# Nanobody substitutions against a Roadblock/LC7 domain protein

The target was a Roadblock/LC7 domain-containing protein from an Ardenticatenales bacterium.

Target sequence: MPTYRALPPSTSSTYKIQNLEKELRFLRQLCPTVIGSLLLSAEGLPVASDLPEPFEDEYMAARAAAMMALGERIVGELKRGELELLLINGVEGPITFVRVSDHVALAVLCQPETRIGVMLLDLAYAVSQLRLLLE

Starting nanobody, numbered sequentially rather than by an antibody scheme: QVKLEESGGGLVQAGGSLRLSCAASGSTSSIYRMGWFRQAPGKEREFVADIRSSGGSTYYADSVKGRFTIYRDNYKNTVYLQMNSLKPEDTAVYYCNAFLSNSLQSYWGQGTQVTVSS

The two are predicted to dock like this:
């Protein structure tokens, strides 16, 4: 039975997925404001995960994709171009959904004390590194 | 726009040391992070070490922690990677990377070869 990875065809290799998961764990080390992250497909499937308990990859991927799809509709209807980023700022910190490529997005949870400007720089750095792995 | 020039690579026996240098020129005031990546033949490029321009916080891949040290010259736009206790597994082309806060882009050097023989 064929097994589809959560990424587009260029990422069907199992050890490419392991490299992505390692990169997400490393993002937490490089960017101290990040407490967890999830890479997901446009279809709402997990690609790589570094989420803290009690969050489940499949549930979070589906929610992130739904939010991104709604955001894409809104920016399109209001003639704001394509969605790049959604930020939801909760009392326990922000959760951000950011486009990495046409097929992949990153969901990131950050600490409550996060300075938004620093967070955005760290996320931009992370996206640049993930793009290298995704081609 | 930033230009990066690596130097310091070479051939060394296992257990030896090398120091890599990466000199940045151009619009360097916007550099947010500088660091090193490496790529061995047939493998994916992997992170080695990184240093923030402000505050000097350093980060290392697990595979090099305790053996490699990244540091910056406070008077120059130059970052160094001191590599001690080198292993054959460290053989790779080492690339310097700079991430700029104004463009949100990474710039890469041409790479410098490090070869560690048994």
């Amino acid at each position: 039975m064929p097994t589809y990875r959560a990424l587009p065809p260029s990422t069907s290799s199992t050890y490419k997925i392991q490299n992505l998961e390692k990169e997400l764990r490393f993002l937490r080390q490089l960017c101290p404001t990040v407490i967890g992250s999830l890479l997901l497909s446009a279809e709402g499937l997990p690609v790589a995960s570094d989420l803290p308990e009690p969050f489940e990859d499949e549930y979070m991927a589906a929610r992130a994709a739904a939010m991104m799809a709604l955001g894409e509709r809104i920016v399109g209807e209001l003639k704001r171009g394509e969605l790049e980023l959604l930020l939801i700022n909760g009392v326990e910190g922000p959760i951000t959904f950011v486009r990495v490529s046409d097929h992949v997005a990153l969901a990131v949870l950050c600490q409550p004390e996060t300075r938004i400007g620093v967070m955005l720089l760290d996320l931009a750095y992370a996206v640049s590194q993930l793009r290298l792995l995704l081609e | 726009q930033v230009k990066l020039e690596e130097s310091g690579g070479g051939l060394v026996q296992a257990g030896g040391s090398l120091r890599l240098s990466c000199a940045a020129s151009g619009s360097t005031s916007s550099i947010y992070r500088m660091g090193w990546f490496r790529q061995a033949p047939g493998k994916e490029r992997e992170f080695v070490a990184d240093i923030r321009s402000s505050g000097g916080s350093t980060y290392y891949a697990d595979s090099v922690k305790g053996r490699f040290t990244i540091y910056r010259d406070n008077y120059k736009n130059t970052v160094y990677l001191q590599m001690n206790s080198l292993k054959p597994e460290d053989t790779a082309v080492y690339y310097c990377n700079a991430f700029l806060s104004n463009s949100l882009q990474s710039y890469w050097g041409q790479g410098t070869q490090v070869t560690v023989s048994s």

All structures and binding outcomes here were computed by a prediction model, not measured.

## CDR3 and CDR1 along the target's 118–132 helix

The first candidate, S101N, replaced a CDR3 serine that rested against target Leu121. It was predicted to be harmful. The complex could not be placed reliably, and a larger polar amide may fit poorly beside that leucine.

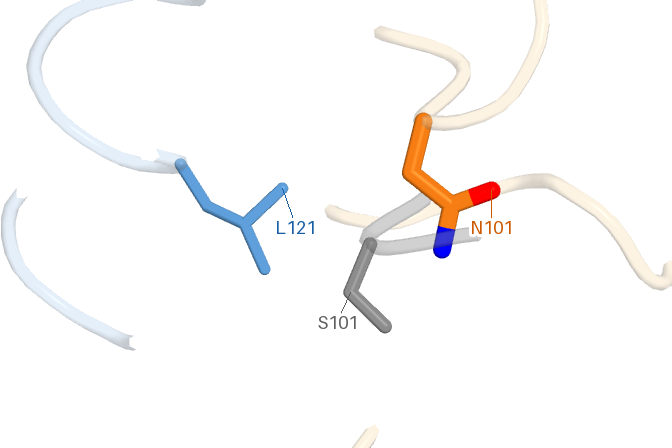
S101N beside target Leu121, with the old side chain gray, the new one orange and the target's residues blue. The close-ups each come from a single predicted structure, whose polar contacts are dashed; only those that persist from model to model count as bonds in the text.

L104K+S106Y changed CDR3 residues Leu104, which lay against target Ala124, and Ser106, which grazed target Ser128 and Gln129. The pair was predicted to be harmful. No dependable pose emerged, and neither substitution could be blamed separately.

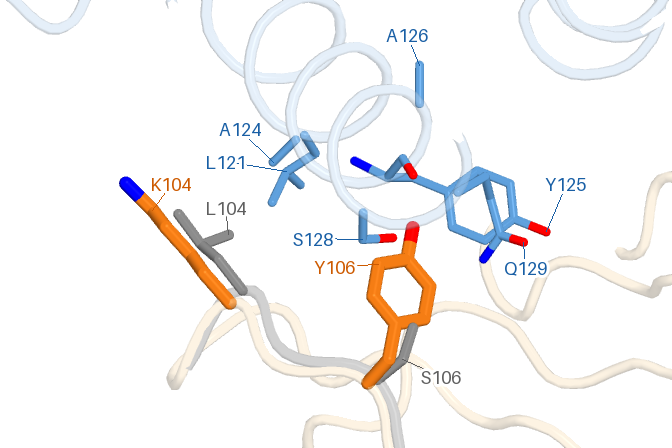
L104K+S106Y laid onto the earlier pose, near target Ala124, Ser128 and Gln129.

In CDR1, R33K replaced an arginine that touched target Leu30 and Tyr125 and formed a salt bridge with target Asp122. The prediction was that this would be harmful. The binding mode became uncertain, suggesting that positive charge alone did not satisfy this site.

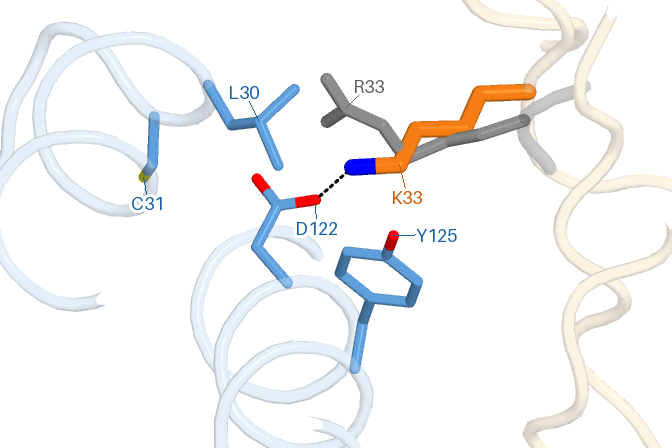
R33K among target Leu30, Asp122 and Tyr125.

L104I swapped the leucine on target Ala124 for its isomer. This was predicted to be harmful. With no trustworthy pose, one could only infer that branching nearer the backbone suited the contact or the loop less well.

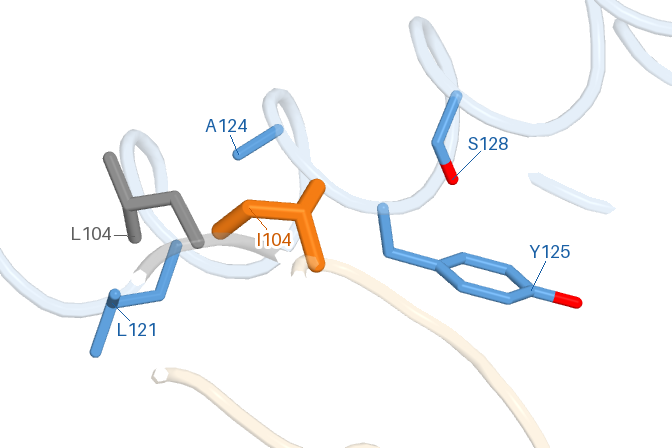
L104I near target Ala124 and its neighbours.

Y32L removed a CDR1 tyrosine that covered target Leu121 and hydrogen-bonded to target Asp122. The substitution was predicted to be harmful. The complex was poorly defined, perhaps because leucine offers neither the ring nor the hydroxyl.

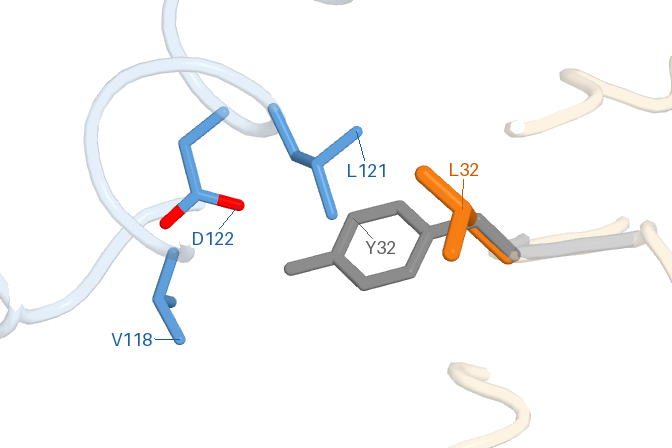
Y32L laid onto the earlier pose, with target Val118, Leu121 and Asp122.

R33I again replaced the arginine that contacted target Leu30, Tyr125 and Asp122. It was predicted to be helpful and became the running best. Ile33 packed against target Tyr125 without a salt bridge, while binder Arg52, already paired with Asp122, gained contact with target Leu30. A compact hydrophobic side chain probably suited the aromatic surface, and Arg52 may have been enough to balance the aspartate.

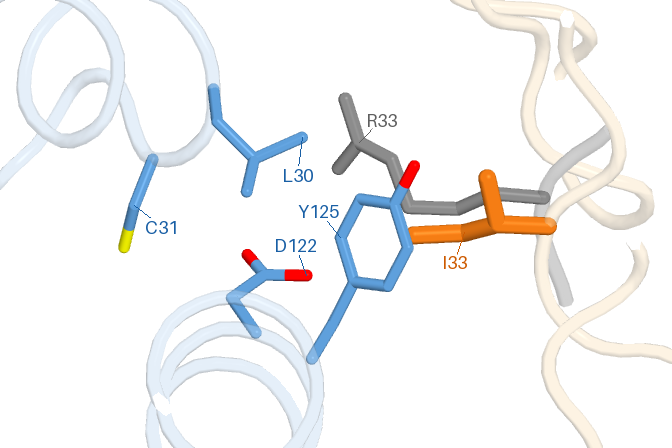
R33I among target Leu30, Asp122 and Tyr125.

## The three loops around target Asp122 and Tyr125

R52Q+S101T altered CDR2 and CDR3 of the R33I design. Arg52 had leaned on target Leu30, hydrogen-bonded to its backbone and paired with target Asp122, while Ser101 had touched target Leu121. The combination was predicted to be very harmful. It gave no reliable pose. Losing the remaining charged partner of Asp122 was a plausible cause, though threonine may also have contributed.

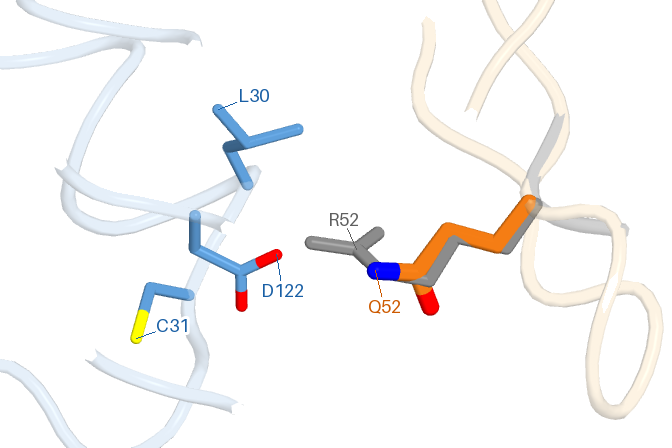
R52Q laid onto the earlier pose, near target Leu30 and Asp122.

F99M replaced the CDR3 ring that lay over target Ala124 and Tyr125. The predicted effect was strongly harmful. The nanobody had no well-defined position, and flexible methionine probably could not reproduce the broad, flat packing of phenylalanine.

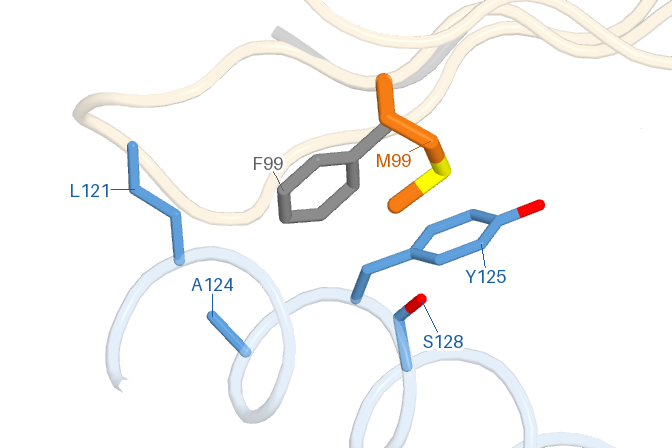
F99M laid onto the earlier pose, near target Ala124 and Tyr125.

Y32F+I33V trimmed adjacent CDR1 residues: Tyr32, which contacted target Leu121 and Asp122, and Ile33, which sat on target Tyr125. Together they were predicted to be harmful. The pose was uncertain, and the missing hydroxyl, the shorter hydrophobic side chain or both could have been responsible.

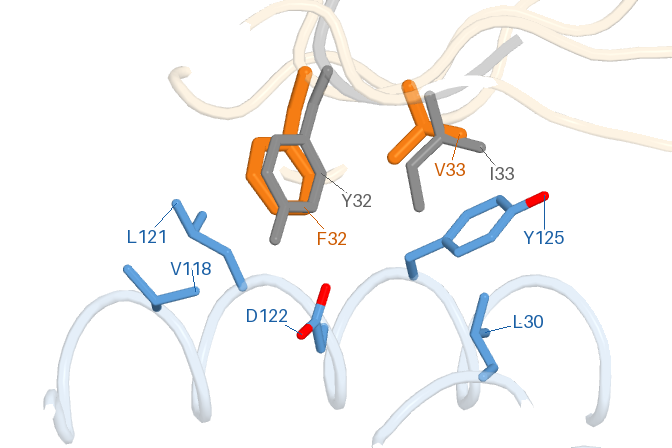
Y32F+I33V near target Leu121, Asp122 and Tyr125.

## CDR3 around target Ser128

S106R lengthened a CDR3 residue that only brushed target Ser128. It was predicted to be very helpful and joined R33I in the running best. Arg106 hydrogen-bonded to target Ser128 and Gln129 and lay against target Leu132. Elsewhere, binder Phe37 gained contact with target Leu132, binder Phe99 reached target Ser128, and binder Arg45 formed a salt bridge with target Glu135. Arginine's long stem and hydrogen-bonding tip seemed well matched to this partly greasy, partly polar stretch of helix.

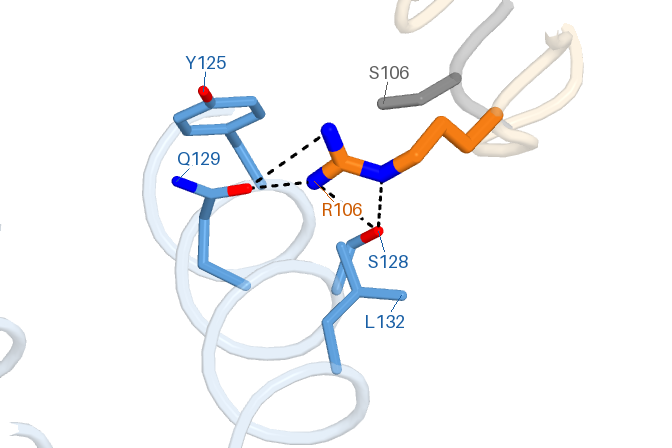
S106R near target Ser128, Gln129 and Leu132.

F99L replaced the phenylalanine that now spanned target Ala124, Tyr125 and Ser128. This candidate was predicted to be very harmful. As with methionine, no credible pose was found, suggesting that the site needed the ring's size and shape as well as its hydrophobicity.

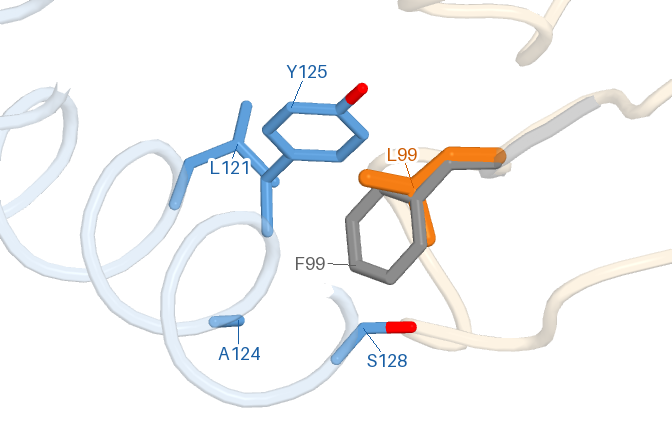
F99L laid onto the earlier pose, near target Ala124, Tyr125 and Ser128.

R106G removed the side chain that engaged target Ser128, Gln129 and Leu132. The change was predicted to be severely harmful. Gly106 made no lasting contact with the target, and the bridge from binder Arg45 to target Glu135 disappeared. This supported the inference that the arginine's reach mattered, although glycine may also have loosened the loop.

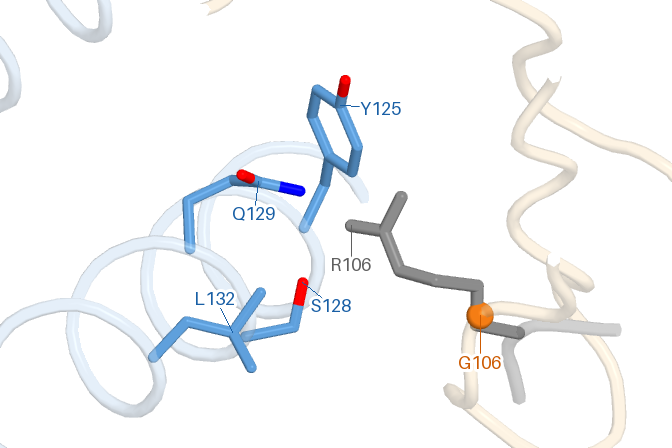
R106G near target Ser128, Gln129 and Leu132.

## CDR2 and the target's 22–30 helix

Y59L replaced a CDR2 tyrosine lying against target Phe26 and Gln29. It was predicted to be helpful and was carried into the running best. Leu59 kept both contacts, while the bridge between binder Arg45 and target Glu135 was lost, so that bridge appeared dispensable. The contacts did not explain the gain.

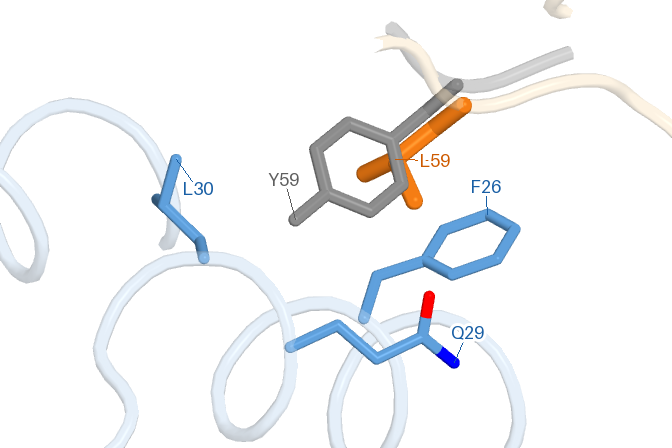
Y59L beside target Phe26, Gln29 and Leu30.

R52K exchanged the arginine that held target Leu30 and Asp122 for another positive residue. The predicted result was very harmful. The nanobody adopted a different pose, with Lys52 against target Arg25. In this background, lysine's shorter reach and smaller charged group may have secured the original arrangement less well.

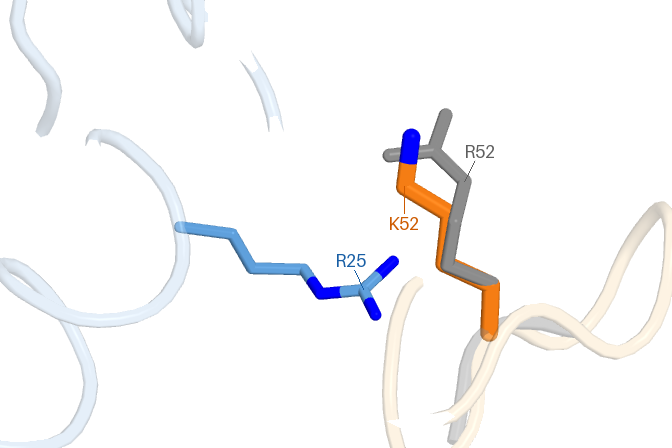
R52K near target Arg25, with the old binder laid onto the new pose.

R52K+S57K replaced the same arginine, still bound to target Leu30 and Asp122 in the running best, together with CDR2 Ser57, which had no persistent target contact. The pair was predicted to be helpful and was kept. Lys52 reproduced the arginine's packing, backbone hydrogen bond and salt bridge. Lys57 rested on target Gln29, and binder Ile33 and Leu59 both gained contact with target Leu30.

Since R52K alone had been predicted to be very harmful, S57K made the difference, perhaps by steadying CDR2 in its original place. It was never tried with Arg52, so nothing showed that lysine was the better residue at 52.

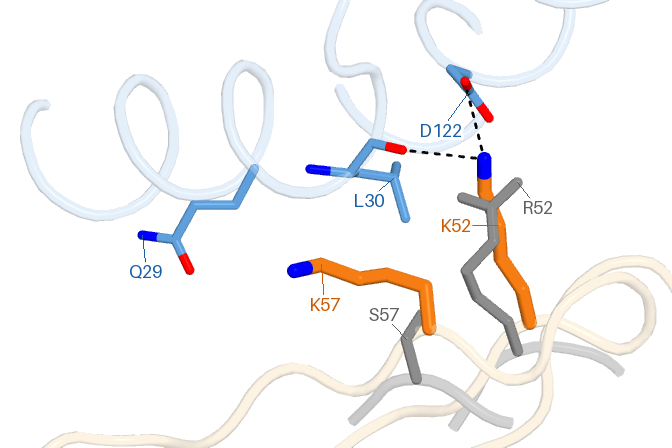
R52K+S57K near target Gln29, Leu30 and Asp122.

## The whole interface

The best design overall carried R33I+R52K+S57K+Y59L+S106R. It was predicted to bind far better than the starting nanobody, and its interface was modelled with confidence.

Final sequence: QVKLEESGGGLVQAGGSLRLSCAASGSTSSIYIMGWFRQAPGKEREFVADIKSSGGKTLYADSVKGRFTIYRDNYKNTVYLQMNSLKPEDTAVYYCNAFLSNSLQRYWGQGTQVTVSS

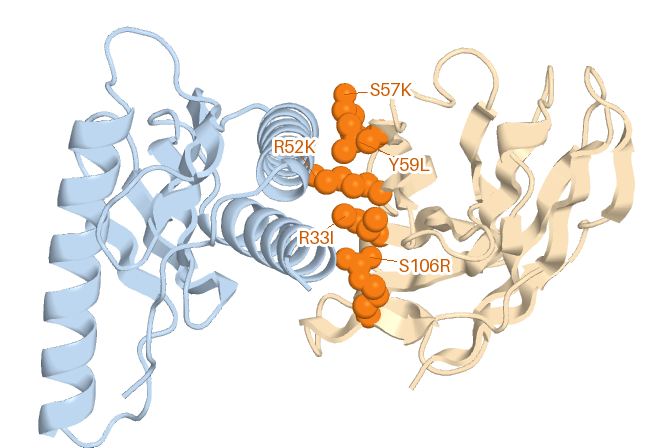
The final complex, with the target pale blue, the binder pale orange and the side chains that differ from the start as orange spheres.

## What this target wants from a binder

The predictions favored hydrophobic packing across two target helices, with polar partners at specific points. Around target Tyr125, they favored aromatic Phe99 and hydrophobic Ile33 on the binder. Target Asp122 was served by binder Tyr32 and a positive residue at 52, either arginine or lysine accompanied by Lys57. Target Ser128, Gln129 and Leu132 were best met by the long, hydrogen-bonding Arg106, the most helpful single substitution. Binder Leu59 suited target Phe26, Gln29 and Leu30, while small Ser101 and Leu104 were preferred against target Leu121 and Ala124.

Other binder contacts in the final model were never varied: Asp50 with target Tyr125, Phe47 with target Phe26, Phe37 and Trp108 with target Leu132, and Asp62 with target Lys22.

The predictions argued against aliphatic replacements for binder Phe99, leucine at 32, glycine at 106 and lysine at 52 on its own. Even conservative swaps such as R33K, S101N and L104I were predicted to be harmful, so similar chemistry was no guarantee of a similar fit.